The target is TreC, a protein from the phage group Twortvirinae, and the chain used here may be only one domain of it.

Target sequence: MYKLKGEISMITEKQNNIINVLENEGLEVDGSQGYYIIQDSEGHSITMDFVEDYYAEILDNDLRATTVSLDQEHLLLTEVLDALDYDFEEVL

The site is mostly a set of β-strands, with a helix contributing Glu79, Ala83 and Tyr86 at one edge. It mixes greasy side chains (Val51, Tyr55, Leu59, Leu63, Ala65) with many acids (Asp49, Glu52, Glu57, Asp60, Asp62), and Arg64 is a rare positive charge among them. The binder is a nanobody, numbered straight along its chain rather than by an antibody scheme.

Starting binder: QVQLQESGGGLVQAGGSLRLSCAASGNIDRILFMGWYRQAPGKERELVASILLSGRAIYADSVKGRFTISRDNAKNTVYLQMNSLKPEDTAVYYCAANTGSTGYRSLSDEDAYNYWGQGTQVTVSS

No laboratory data went into this: the structures and the binding outcomes are all computed.

In the starting model, CDR2 did much of the work. Leu52 and Leu53 covered greasy ground, Ser54 hydrogen-bonded to Glu57, and Arg56 formed a salt bridge with Asp49. CDR1 supplied Arg30 and Leu32, while CDR3 ran alongside Leu63 to Thr66. Each candidate below was one mutation on the incumbent, the best design so far.

The first candidate was L107F, in CDR3. It is predicted to strengthen binding, and it became the incumbent. Leu107 had rested on the target's Ala65 and paired backbone to backbone with Leu63. Phe107 kept that pairing and moved its side chain onto Leu59 and Leu63. A larger nonpolar surface probably suits those leucines. Elsewhere, Arg30 exchanged its salt bridge with Glu52 for a hydrogen bond to Tyr55.

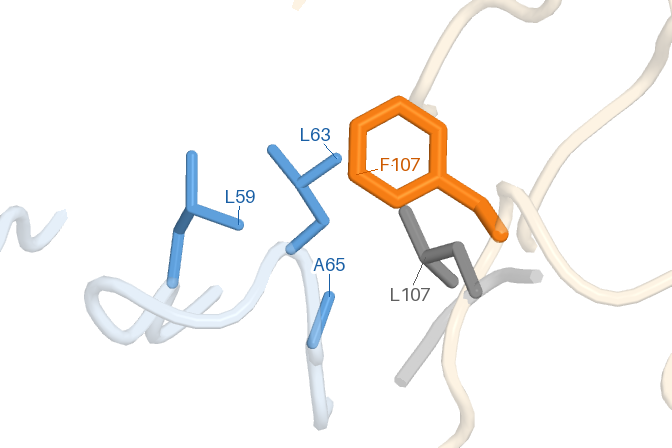
L107F with target residues Leu59, Leu63 and Ala65; the old side chain is gray, the new one orange and the target blue. Dashes in these pictures mark polar contacts in a single prediction; a bond that most other predictions lack is treated as absent in the text.

Next came L52R, in CDR2. Computed binding went down by a large margin, so the incumbent stayed. Leu52 had been lying against Glu57, Leu59 and Ala65 of the target. The model could not place Arg52 reliably, so its new contacts are unknown. The likely problem is a charged side chain replacing a greasy one beside Leu59 and Ala65.

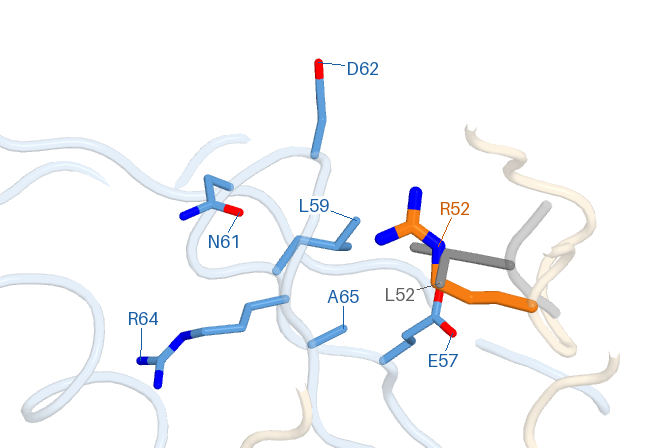
L52R, drawn with target residues Glu57, Leu59, Asn61, Asp62, Arg64 and Ala65.

D111E, late in CDR3, followed. The calculation saw essentially no change, and the incumbent was kept. Neither Asp111 nor Glu111 made a lasting contact with the target, and the charge was the same, so there was little to gain or lose.

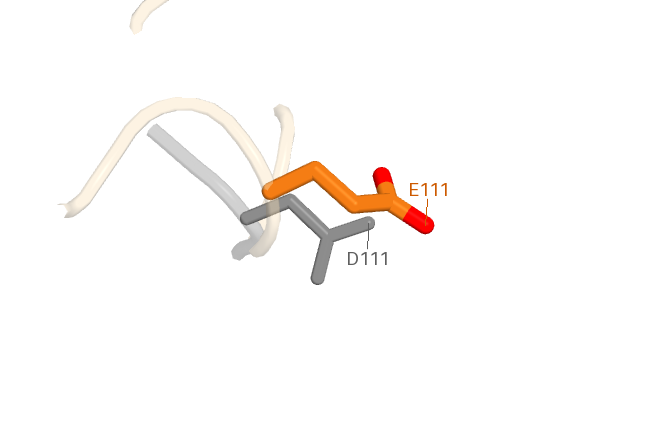
D111E, where no target residue is close enough to be drawn.

The fourth candidate was G103R, also in CDR3. Its predicted binding was about level with the incumbent's, which was retained. Gly103 had used its backbone to hydrogen-bond to the target's Thr66. Arg103 lost that bond and found no steady partner, and Tyr104 lost its hydrogen bond to the backbone of Glu79. The contacts don't show what offset those losses.

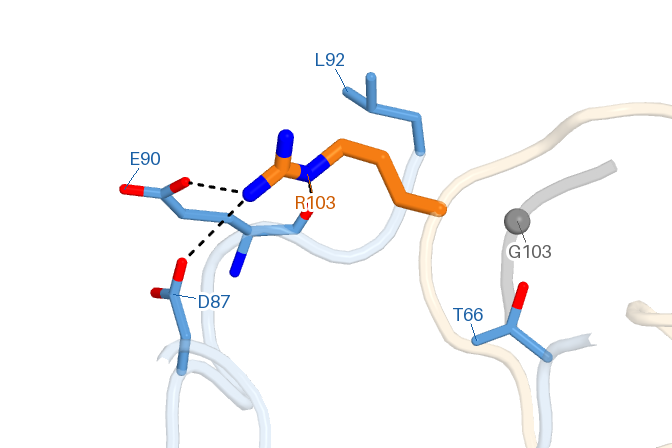
G103R, drawn with target residues Thr66, Asp87, Glu90 and Leu92.

L53F then tested the neighbor of Leu52 in CDR2. This mutation is strongly disfavored by the calculation, and the incumbent stood. Leu53 had touched Val51 while its backbone hydrogen-bonded to Glu57. No dependable position emerged for Phe53. Both side chains are nonpolar, so size is the likelier issue: the bulkier ring may not fit here.

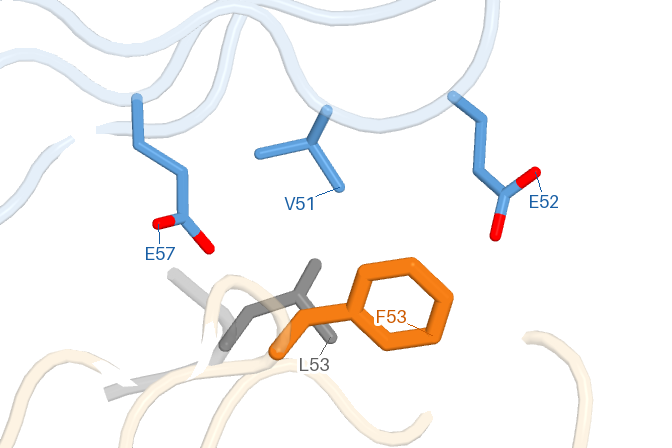
L53F, drawn with target residues Val51, Glu52 and Glu57.

L32A, in CDR1, was next. It is a poorer predicted binder than the incumbent, which remained in place. Leu32 had made only light contact with Glu57 and Thr67, and Ala32 could not be positioned with confidence. Trimming the side chain probably gave up some nonpolar contact, though such a light touch doesn't fully account for the drop.

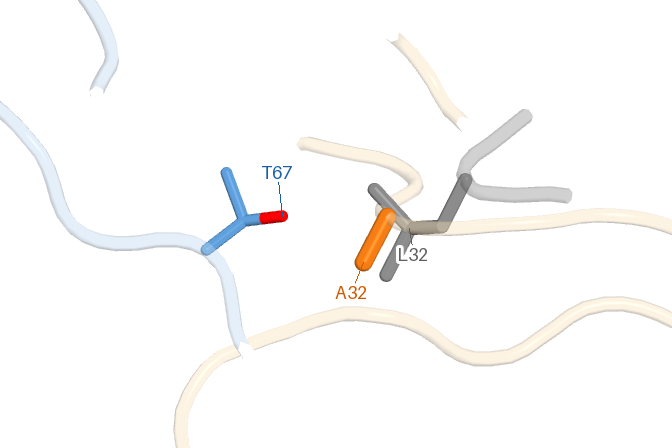
L32A, drawn with target residue Thr67.

S54K went into CDR2. It is expected to hurt binding badly, so the incumbent was unchanged. Ser54 was small and well occupied, sitting against Asp49 and hydrogen-bonding to Glu57 through both its backbone and its side chain. Lys54 had no trustworthy placement. A positive charge beside two acids sounds attractive, so the trouble is more likely the long side chain in a spot that held a small one.

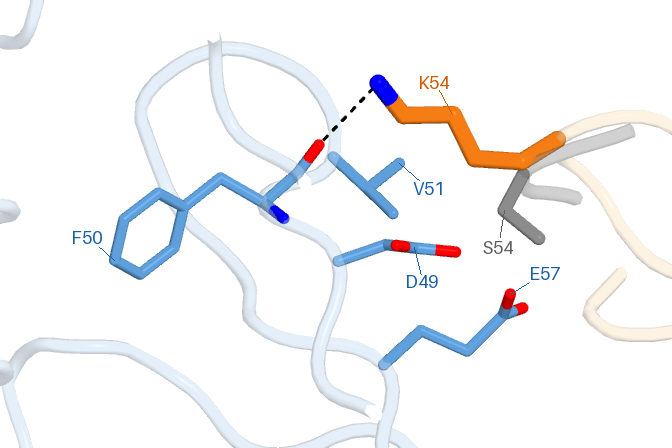
S54K, drawn with target residues Asp49, Phe50, Val51 and Glu57.

F107Y returned to the CDR3 position now held by Phe. Predicted binding fell sharply, and the incumbent kept Phe107. Phe107 lay on Leu59 and Leu63 and held the backbone pairing with Leu63. Tyr differs only by a hydroxyl, and the modelled pose was not reliable enough to show where it went. A plausible reading is that a polar group is unwelcome against two leucines.

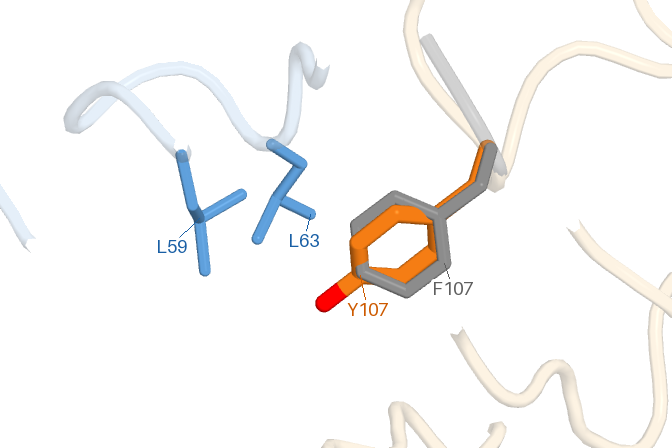
F107Y laid onto the earlier design's pose, with target residues Leu59 and Leu63.

With R30E, the mutation was in CDR1. The calculation rated it far below the incumbent, which carried on with Arg30. That arginine had rested on Tyr55 and hydrogen-bonded to it. Glu30 had no settled pose. Reversing the charge put an acid near the target's Glu52, and repulsion is a reasonable suspect.

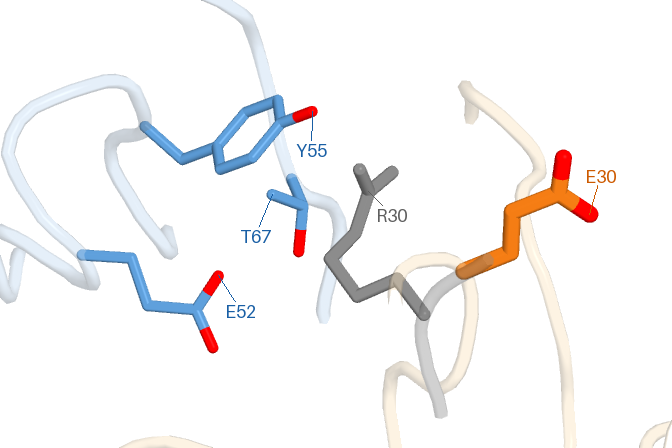
R30E, drawn with target residues Glu52, Tyr55 and Thr67.

G103K was the second try at Gly103. It is predicted to weaken binding, so the glycine stayed in the incumbent. The backbone hydrogen bond to Thr66 was again at stake, and Lys103 could not be placed confidently. Arg, similarly long and positive, had come out level here, and the contacts don't explain why Lys did worse.

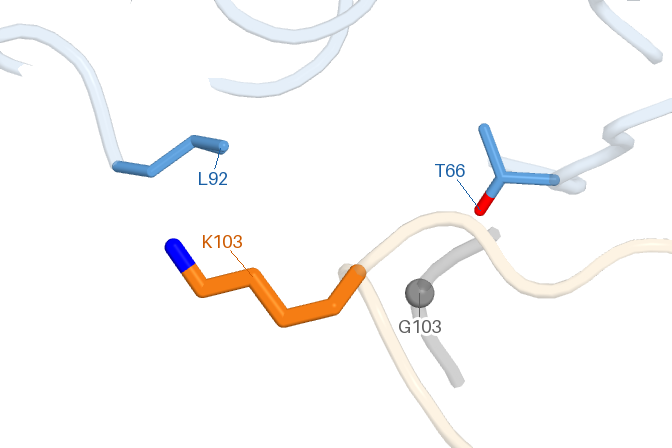
G103K, drawn with target residues Thr66 and Leu92.

R30L was a different replacement for Arg30. It is a better predicted binder, and it became the incumbent. Leu30 gave up the hydrogen bond to Tyr55 but still lay against that ring. Nearby, Leu32 now reached Thr67 and framework Asn73 hydrogen-bonded to Glu52. Nonpolar contact with the tyrosine seems to be worth more here than the polar bond.

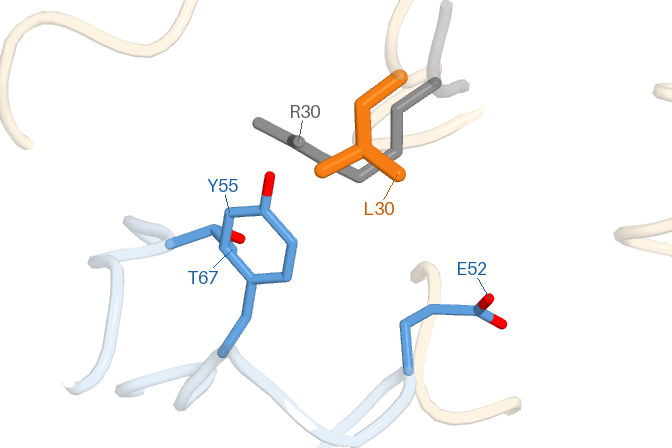
R30L, drawn with target residues Glu52, Tyr55 and Thr67.

S106L changed a CDR3 serine that only grazed Asp62, Leu63 and Arg64. Computed binding went down, leaving the incumbent as it was. This happened even though Leu106 sat more firmly on Leu63 and Arg64, and Phe107 gained contact with Arg64 and Ala65. One possible reason is that a greasy side chain offers nothing to the charge on Asp62.

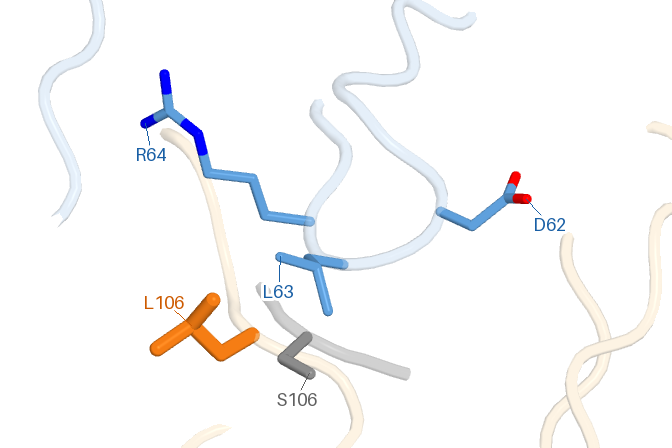
S106L, drawn with target residues Asp62, Leu63 and Arg64.

L30N brought a polar side chain back to position 30. The model disfavors it heavily, and the incumbent held on to Leu30. Leu30 had been lying on Tyr55, while Asn30 had no pose worth trusting. Asn is short as well as polar, so it probably covers the tyrosine less well than either Leu or the long Arg.

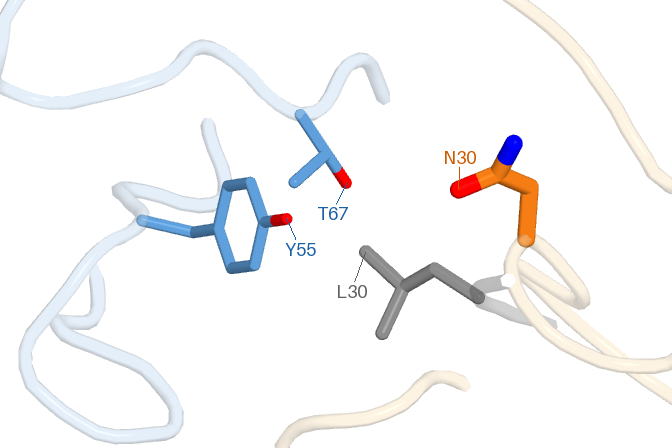
L30N, drawn with target residues Tyr55 and Thr67.

S106R put a positive charge at position 106. It is predicted to strengthen binding, and it replaced the incumbent. Where Ser106 had only grazed the surface, Arg106 formed a salt bridge with Asp62, hydrogen-bonded to that residue's backbone, and lay along Leu63 and Arg64. The attraction to Asp62 presumably outweighed having a like charge close to Arg64.

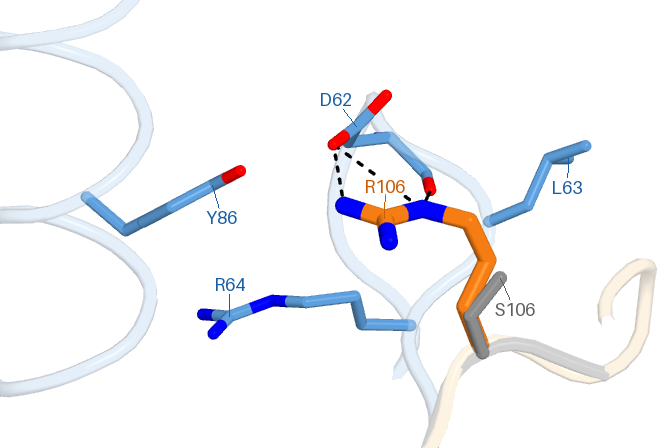
S106R, drawn with target residues Asp62, Leu63, Arg64 and Tyr86.

Y104M altered the CDR3 side chain with the broadest reach. The calculation favors it, and Met104 joined the incumbent. Tyr104 had covered Ile58, Arg64, Ala65, Thr66, Glu79 and Ala83, with a hydrogen bond to the backbone of Glu79. Met104 lost that bond and the contact with Glu79, but added Leu59 and Asp60. A flexible, nonpolar side chain may simply mold better to this patch.

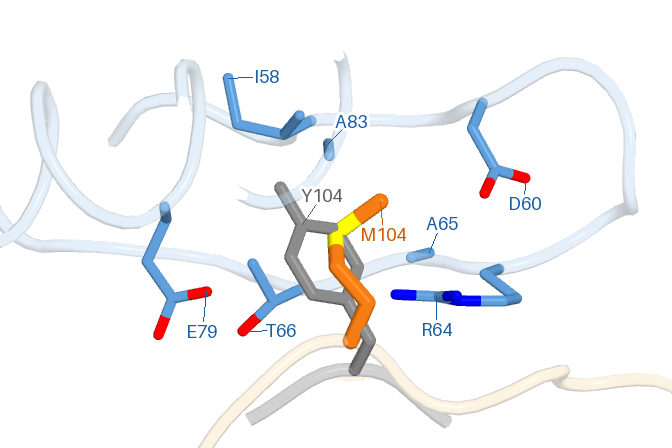
Y104M, drawn with target residues Ile58, Asp60, Arg64, Ala65, Thr66, Glu79 and Ala83.

R106F tested an aromatic in place of the new arginine. It is a poorer predicted binder, so Arg106 stayed in the incumbent. Phe106 still touched Asp62 and Arg64, and Phe107 picked up Leu59 and Ala65, but the salt bridge and hydrogen bond to Asp62 were gone. Losing that charge pairing is the likely cost.

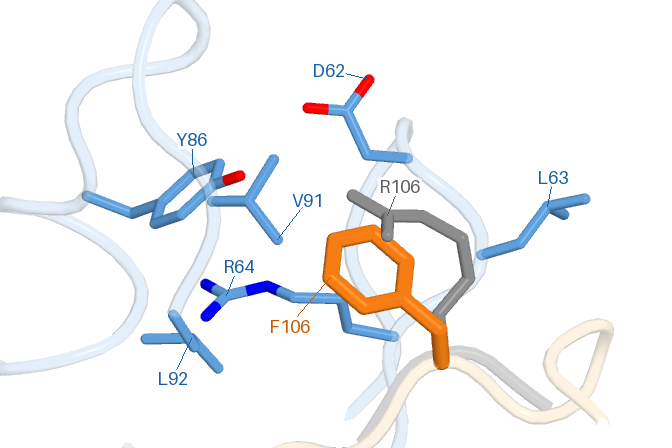
R106F, drawn with target residues Asp62, Leu63, Arg64, Tyr86, Val91 and Leu92.

T102V, in CDR3, was the last candidate. Predicted binding was practically unchanged, and the incumbent stood. Thr102 had no steady contact with the target, and Val102 only brushed Glu79, which fits the flat result.

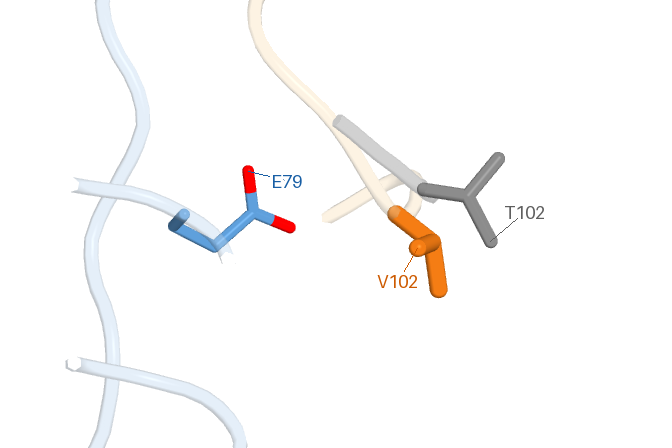
T102V, drawn with target residue Glu79.

The overall best is therefore the start plus R30L/Y104M/S106R/F107, the last being the Phe that replaced Leu107. It is predicted to bind far better than the starting design, with moderate confidence in the modelled interface.

Final binder: QVQLQESGGGLVQAGGSLRLSCAASGNIDLILFMGWYRQAPGKERELVASILLSGRAIYADSVKGRFTISRDNAKNTVYLQMNSLKPEDTAVYYCAANTGSTGMRRFSDEDAYNYWGQGTQVTVSS

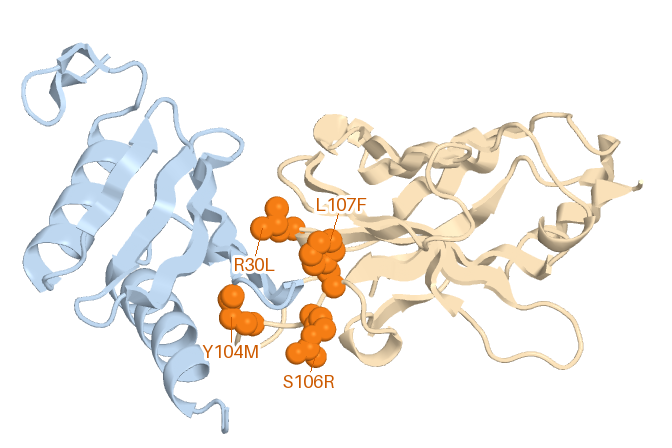
The whole final complex, with the target pale blue, the binder pale orange and the side chains that differ from the start as orange spheres.

What does this target want from a binder? The predictions favor nonpolar side chains over its greasy strands: Leu at 52 and 53, Leu at 30 against Tyr55, Met at 104 across Ile58 to Ala83, and Phe at 107 on Leu63. Leu32 also looks worth keeping, since Ala did worse. Charge pays where it meets a specific acid. Arg106 on Asp62 beat Ser, Leu and Phe, and Arg56, never varied, holds a salt bridge with Asp49. Position 54 favors a small side chain that can hydrogen-bond to Glu57, judging by Ser against Lys alone.

The things to avoid are a charge at 52, extra bulk at 53 or 54, a hydroxyl on the ring at 107, and Glu or Asn at 30. Gly103 is best left alone, as Arg gained nothing and Lys was worse. Positions 102 and 111 tolerated the one conservative change tried at each, so they appear to matter little. Most of these positions saw only one or two replacements, so treat the lessons as predicted tendencies for this site.